Designing a minibinder against a PEP-CTERM protein

The target is a PEP-CTERM protein-sorting domain-containing protein from Gammaproteobacteria: MKLHLFSLATILSLVSFSTHATPILSSFTQPAVYFSQDHSLGYAFSSDTDTTVTALGFFDSNSDGLSADHEVGLWDASGSLLGLVDLSAGTGESLIDEFRYGFLSTGVNLLAGLTYYLAGTTNADDWVYQASDIVMDTGINYLGSYYTPNVGGSAKFPPILAPSREYMTVNALTAVRIPEPETILMFTLGLLGLKLSRRSIVKK

The starting design is a 71-residue minibinder: MPEQEKEVGERFDKFTKSAKTDKDYYDFLANLSREDLSWLFFYVIENYEPDSEEFKAFMKQYKIVIRKKKQ

Here is the predicted structure of the unmutated complex.
Amino acid sequence: MKLHLFSLATILSLVSFSTHATPILSSFTQPAVYFSQDHSLGYAFSSDTDTTVTALGFFDSNSDGLSADHEVGLWDASGSLLGLVDLSAGTGESLIDEFRYGFLSTGVNLLAGLTYYLAGTTNADDWVYQASDIVMDTGINYLGSYYTPNVGGSAKFPPILAPSREYMTVNALTAVRIPEPETILMFTLGLLGLKLSRRSIVKK
Amino acid sequence: MPEQEKEVGERFDKFTKSAKTDKDYYDFLANLSREDLSWLFFYVIENYEPDSEEFKAFMKQYKIVIRKKKQ
């Protein structure tokens, strides 16, 4: 029964995927805060779809390098730590749109509709305490900003709501595997071809 | 709001009801513990506008005080 083995192999070899790393926070308008004590702060969010977080980031004012080391953490709604990165001072960490990123050794899977918390240590660096015109990536919902003071350089779950301020100091990269448009078409045509050929093979 | 933040925040609100000098702000902040300074910082950024005289005077002296309390 080899009638369509070649067609199936051709379909499978033509299916290709791209991984697109996209920040959950797309843009905002802000003034910077220049110096503070060591706090853990950021925001809560949810995703409309299942997604995977691959990197966590901290704001680099003027994109000229972090002035201090930072920890950035990701927690679930129970306060359980899901992922943590250490970001070194300077320009060595990957820069995307004013954020410096550290990559997680293992991606963190987020479930659609659940609340997650993203926060980082402020240390002796600029950070965002008041933002406007907040735009989240498509399907990402901003759920308010949160903090906990005096963390001594270690990122901690931020349980305290900041009802009047927007701590757009942290970010995350998500990765979604998407078949390329030509791949979807060829896969669909291959499945149609396989279905037509399989009529004589199926013993029913 | 956490009770500690509310308590130090209300003391600061009362302090700011009359005109104050940079020295007055420094003295107020220098007499706070490091913990109360951090609670007050969040109270100020939540409750004072960045262009207000109180916010600007606070931030100016806050930076000086927290550097002196680093040991």
């Amino acid at each position: 029964m080899k009638l369509h083995l070649f067609s199936l192999a051709t379909i499978l070899s033509l299916v290709s995927f791209s991984t697109h790393a996209t920040p959950i926070l797309s843009s905002f308008t802000q003034p910077a805060v220049y110096f503070s004590q060591d706090h853990s702060l950021g925001y809560a969010f949810s995703s409309d779809t299942d997604t995977t977080v691959t990197a966590l980031g901290f704001f680099d004012s003027n994109s000229d390098g972090l002035s201090a080391d930072h920890e950035v953490g990701l927690w679930d709604a129970s306060g359980s730590l899901l992922g943590l990165v250490d970001l070194s001072a300077g320009t060595g960490e990957s820069l995307i749109d004013e954020f410096r990123y550290g990559f997680l050794s293992t991606g963190v899977n987020l479930l659609a509709g659940l609340t997650y918390y993203l926060a980082g240590t402020t240390n002796a660096d600029d950070w965002v305490y008041q933002a406007s015109d907040i735009v989240m990536d498509t399907g990402i919902n901003y759920l308010g900003s949160y903090y906990t003071p005096n963390v001594g350089g270690s990122a901690k779950f931020p349980p305290i709501l900041a009802p009047s301020r927007e701590y757009m100091t942290v970010n995350a990269l998500t990765a979604v595997r998407i078949p390329e448009p030509e791949t979807i078409l060829m896969f669909t045509l291959g499945l149609l071809g396989l279905k037509l050929s399989r009529r004589s093979i199926v013993k029913k | 709001m956490p009770e500690q933040e509310k308590e130090v925040g209300e003391r600061f609100d009362k302090f700011t009801k009359s005109a104050k000098t940079d020295k007055d702000y420094y003295d107020f902040l220098a007499n706070l513990s490091r913990e109360d300074l951090s609670w007050l910082f969040f109270y100020v950024i939540e409750n004072y506008e960045p262009d207000s005289e109180e916010f600007k005077a606070f931030m100016k002296q806050y930076k000086i005080v927290i550097r002196k309390k680093k040991q």

The site on the target combines strands rich in aromatic residues, including Y34, H39, W127, Y129 and Y147, with loops that carry Q37, D38, I160 and R165. The binder meets it mainly with helix 3, supported by helix 4 and the start of the chain. Every structure and every effect on binding described here comes from computation, not measurement. Each variant is compared with the current lead, the best design so far, which at first is the starting design.

Does P50→Y reduce binding to the target?

Prediction: Yes, it reduces it sharply. Binder P50 lies in the loop after helix 3 and rests against target Y129. With tyrosine there, no reliable binding pose emerges. Proline restricts the backbone, so the loop may depend on its stiffness or its compact size.

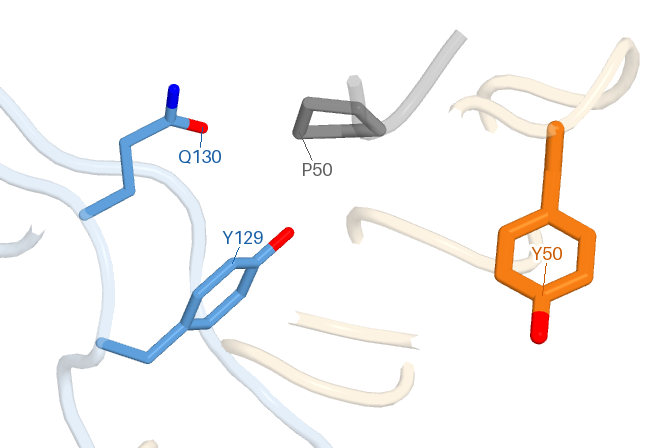
P50→Y is overlaid on the earlier design's pose, with the old side chain in gray, the new one in orange, and target Y129 and Q130 in blue. Throughout, dashed lines are the polar contacts of just the one model drawn; the text counts only contacts that most of the models share.

What does S38→F do to the strength of the complex?

Prediction: It weakens it greatly. Binder S38, in helix 3, makes a backbone hydrogen bond to target Q37 and also bonds to target N150. The variant cannot be placed on the target with confidence. Phenylalanine lacks serine's hydroxyl and is probably too large for the space.

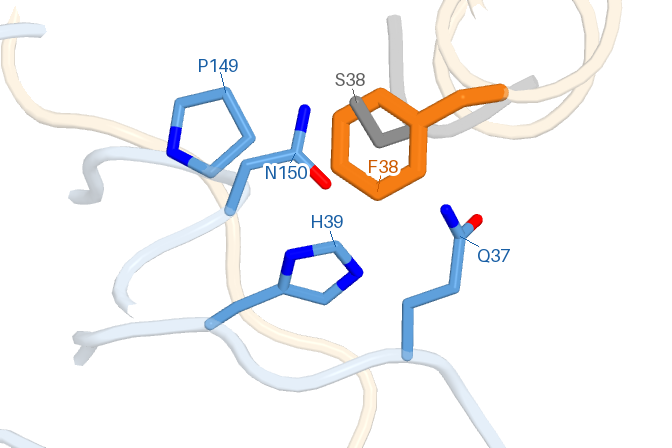
S38→F is overlaid on the earlier pose, among target Q37, H39, P149 and N150.

Suppose E49→Y were introduced into the binder. What would happen to its binding?

Prediction: It would probably weaken a great deal. Binder E49 is a loop residue with no lasting contact with the target, yet the tyrosine variant has no dependable pose. The contacts do not explain this result.

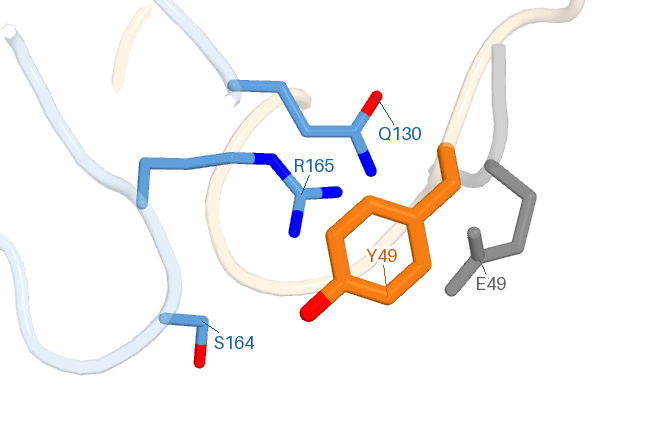
E49→Y is overlaid on the earlier pose, with target Q130, S164 and R165.

Does the binder bind the target better with S38→Y?

Prediction: No, much worse. The serine that bonds to target Q37 and N150 again gives way to a ring, and again the pose becomes uncertain. Tyrosine's hydroxyl brings no rescue, which suggests that size is the difficulty at this helix 3 position.

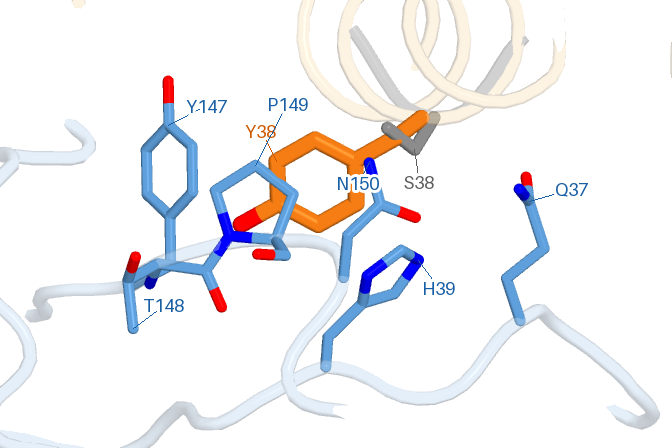
S38→Y is overlaid on the earlier pose, near target Q37, H39, Y147 and N150.

How does the R34→D variant compare with the current lead in affinity for the target?

Prediction: It matches it closely, and is not kept. Binder R34, in helix 3, makes a backbone hydrogen bond to target Q37, and aspartate does the same. A backbone bond needs no particular side chain, which may be why even a reversal of charge is tolerated in this design.

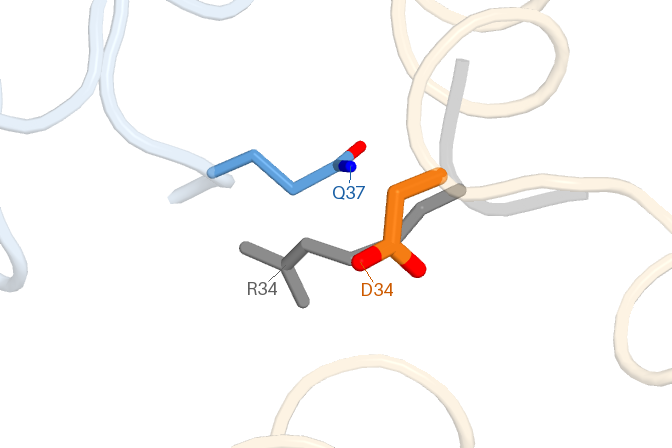
R34→D is shown beside target Q37.

Does P2→E reduce binding to the target?

Prediction: Yes, it reduces it. Binder P2, in the loop that opens the chain, lies against target I160, as does the glutamate that replaces it. The contact survives, but a flexible, charged side chain is plausibly a poorer partner for isoleucine than proline's nonpolar ring.

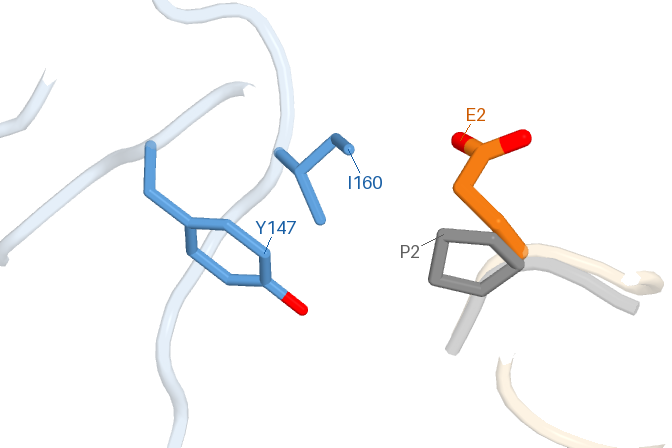
P2→E is shown with target Y147 and I160.

What does R34→L do to the strength of the complex?

Prediction: Nothing notable, so the starting design remains the current lead. Leucine preserves the backbone bond from helix 3 to target Q37, while binder I66 loses touch with target S36. Positive, negative and nonpolar residues fare alike at position 34, suggesting that its side chain contributes little in this pose.

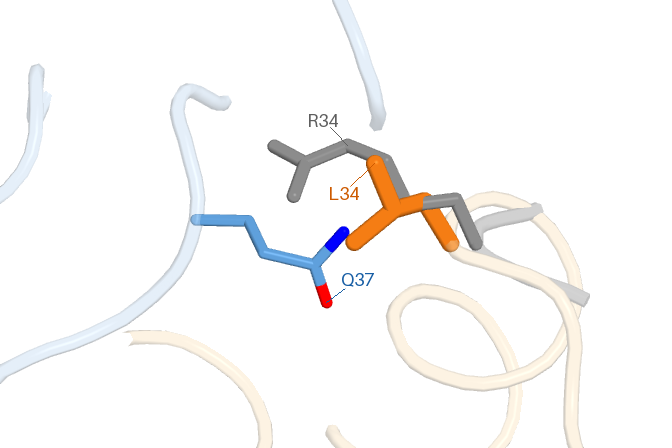
R34→L is shown beside target Q37.

Suppose K70→R were introduced. What would happen to binding?

Prediction: It would likely improve greatly, and this variant becomes the current lead. Binder K70, in helix 4, only grazes target A124, whereas arginine lies against target Q37 and hydrogen-bonds to it. Its long side chain ends in a flat group of hydrogen-bond donors, well suited to a glutamine.

The interface also shifts elsewhere. Binder R34 trades its backbone bond to target Q37 for a salt bridge with target D38 and contact with V151, and binder E35 reaches target P149. Binder F42 and E46 stop resting on target P149 and S164, respectively. The gain may owe something to this rearrangement as well as to arginine's own bond.

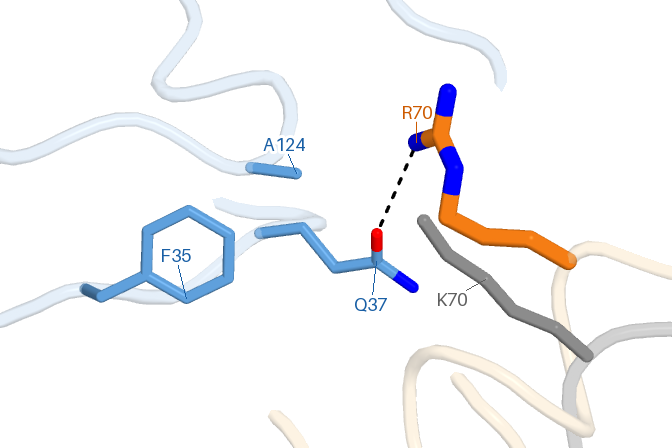
K70→R is shown with target F35, Q37 and A124.

Does the binder bind the target better with I45→F?

Prediction: No, worse. Binder I45, in helix 3, sits against target Y129 and Y167. Phenylalanine exchanges Y167 for target Y34 and keeps the backbone bond to target R165. Binder F42 and P50 gain contacts, while binder E35 leaves target P149. Added contacts need not mean a better fit, and the larger ring may be displacing its neighbours.

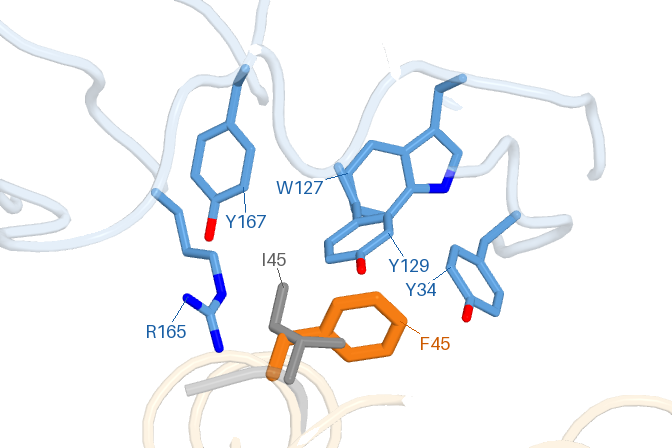
I45→F is shown among target Y34, W127, Y129, R165 and Y167.

How does the E5→N variant compare with the current lead in affinity?

Prediction: It falls short. Binder E5, in helix 1, leans on target Y147 and hydrogen-bonds to it, but asparagine hardly reaches that residue. Binder E35, S38 and E46 also lose some packing. Glutamate's extra length and charged carboxylate probably make it the better partner for the tyrosine hydroxyl.

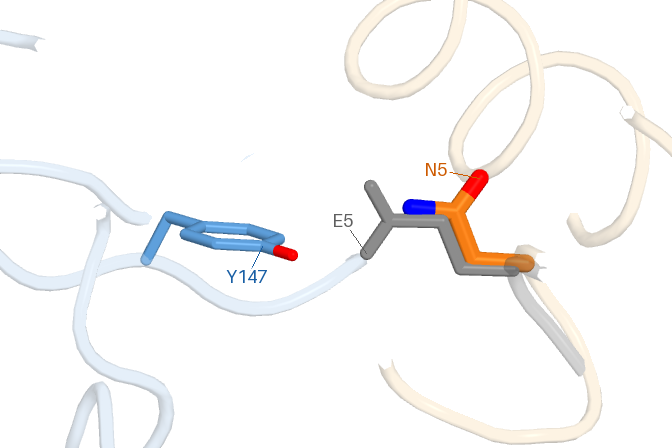
E5→N is shown beside target Y147.

Does F41→I reduce binding to the target?

Prediction: Yes, it reduces it. From helix 3, binder F41 spans target Y34, S36, H39 and W127, of which isoleucine retains only H39. Binder I45 gains contact with target R165, and binder E35 parts from target P149. Being hydrophobic seems insufficient here, since this largely aromatic patch suits a broad, flat ring.

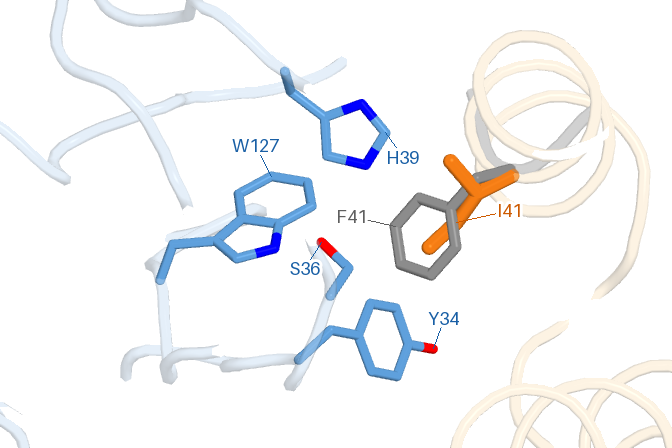
F41→I is shown among target Y34, S36, H39 and W127.

What does S38→N do to the strength of the complex?

Prediction: It weakens it severely. In the current lead, binder S38 nestles against target D38 and P149, bonding to the D38 backbone and to target H39. Asparagine keeps much of this, but presses on H39 and makes a backbone bond to it instead. Binder R70 loses its bond to target Q37, and binder E35 its contact with P149. As with both aromatic replacements, the likely lesson is that there is little room for more than serine.

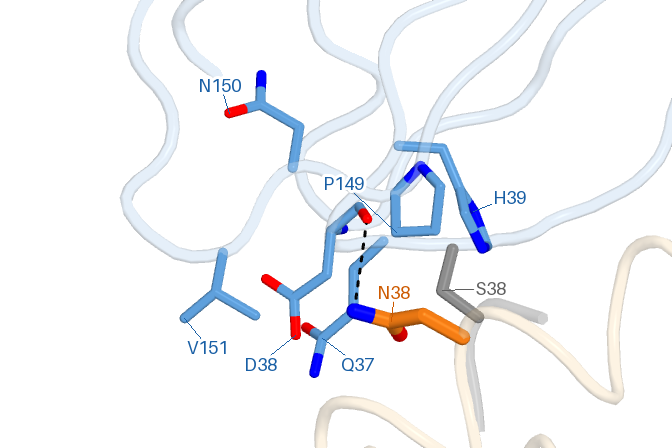
S38→N is shown with target Q37, D38, H39 and P149.

Suppose E46→D were introduced. What would happen to binding?

Prediction: It would likely improve, and this variant, which also carries K70→R, becomes the current lead. Binder E46, in helix 3, touches target P163 and R165 and hydrogen-bonds to target S164. Aspartate replaces these contacts with a salt bridge to R165, while binder F42 loses contact with target Y167. The shorter side chain appears to put the same negative charge where it can pair with the arginine.

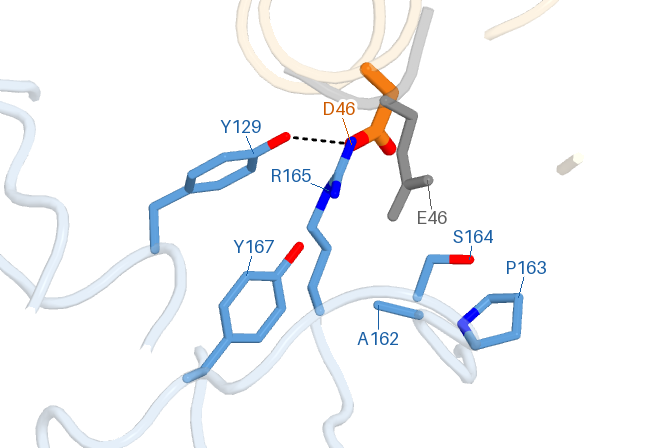
E46→D is shown with target P163, S164, R165 and Y167.

Does the current lead bind the target better with R34→D?

Prediction: No, far worse. Binder R34 now forms a salt bridge with target D38 and lies against V151. Aspartate reverts to the backbone bond with target Q37. Binder L37 and S38 also engage Q37, and S38 loses its hold on target D38 and P149. The same substitution is about neutral in the starting design, probably because there is no salt bridge there to lose. Tolerance at a position can depend on the rest of the sequence.

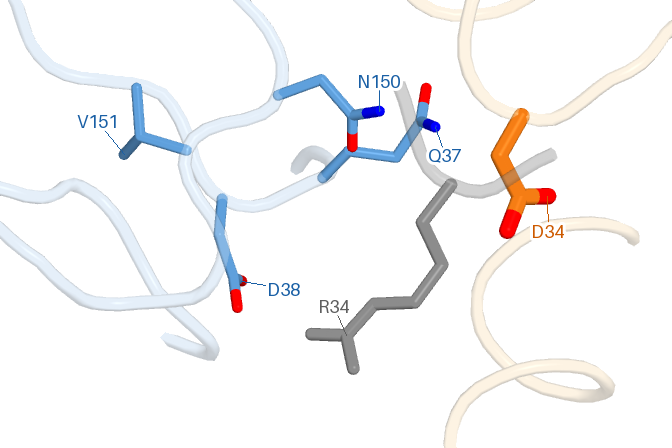
R34→D is shown with target Q37, D38, N150 and V151.

How does I45→F, made in the current lead, compare with that design in affinity?

Prediction: It falls far short. Binder I45 now rests on target Y34 and Y129. Phenylalanine keeps both and adds a backbone bond to target R165. Binder F42 and D46 gain contacts too, but binder F41 loses target Y34. The ring may compete with F41 for space here, and excess bulk would fit the outcome in both backgrounds.

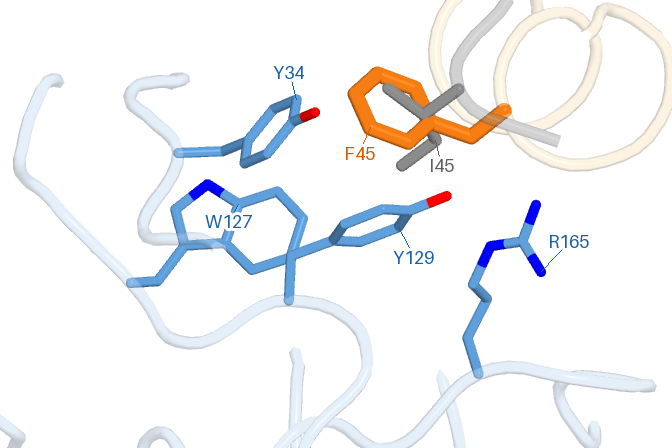
I45→F is shown among target Y34, W127, Y129 and R165.

Does Y62→N reduce binding to the target?

Prediction: Yes, by a wide margin. Binder Y62, in helix 4, covers target S36 and hydrogen-bonds to the backbone of target Q37. The variant yields no trustworthy pose. Asparagine can form hydrogen bonds, but probably lacks the reach and surface to stand in for tyrosine.

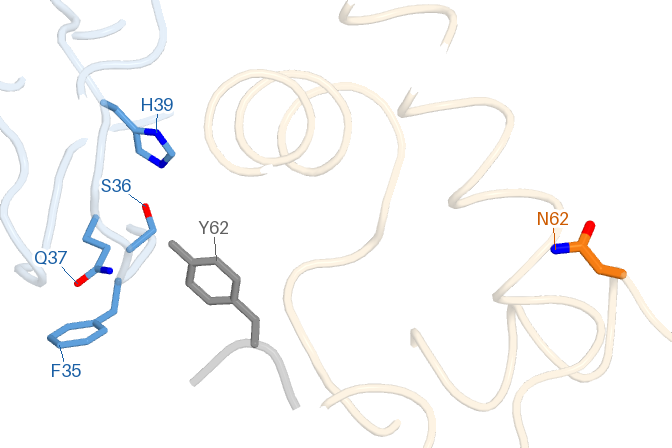
Y62→N is overlaid on the earlier pose, with target F35, S36, Q37 and H39.

What does F42→N do to the strength of the complex?

Prediction: It weakens it greatly. Binder F42, in helix 3, fits against target H39, L41 and Y147. Asparagine still touches Y147 and hydrogen-bonds to target H39 and Y167, but leaves L41. The contacts of binder S38 shift, and binder F41 loses target Y34. The new polar bonds apparently cannot repay the loss of nonpolar packing.

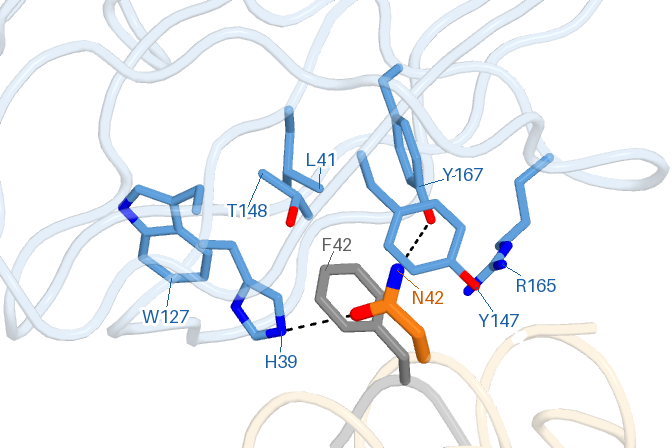
F42→N is shown with target H39, L41, Y147 and Y167.

The best design overall carries K70→R and E46→D, has a confidently modelled interface, and is predicted to bind far better than the starting design: MPEQEKEVGERFDKFTKSAKTDKDYYDFLANLSREDLSWLFFYVIDNYEPDSEEFKAFMKQYKIVIRKKRQ

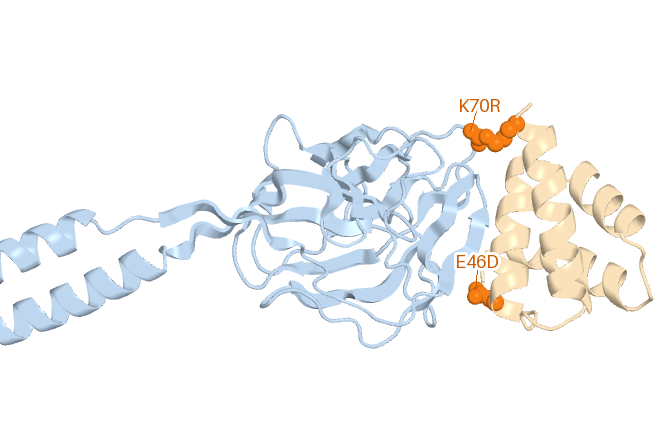
The final complex is shown with the target in pale blue, the binder in pale orange, and the substituted binder side chains D46 and R70 as orange spheres.

The predictions favor a binder whose helix 3 lays nonpolar side chains across the target's strands. That means phenylalanine at binder positions 41 and 42, covering target Y34, H39, L41, W127 and Y147 between them, and a moderately sized isoleucine at 45, against target Y34 and Y129. Binder position 38 does best with a small, hydrogen-bonding serine.

Around this core, they favor complementary charges, with binder R34 facing target D38 and binder D46 facing target R165. Helix 4 does best with the long side chains of Y62 and R70 reaching target Q37, although R70 only rests against it in the final model. Near the start of the binder, glutamate at 5 suits target Y147 and proline at 2 suits target I160. Binder W39, F55, M59 and I66 add packing, but their importance is untested.

The changes to avoid in the binder, according to the predictions, are extra bulk at 38 or 45, loss of the rings at 41, 42 or 62, tyrosine at loop positions 49 or 50, glutamate at 2, a shorter neutral side chain at 5, and a negative charge at 34 once that position pairs with target D38.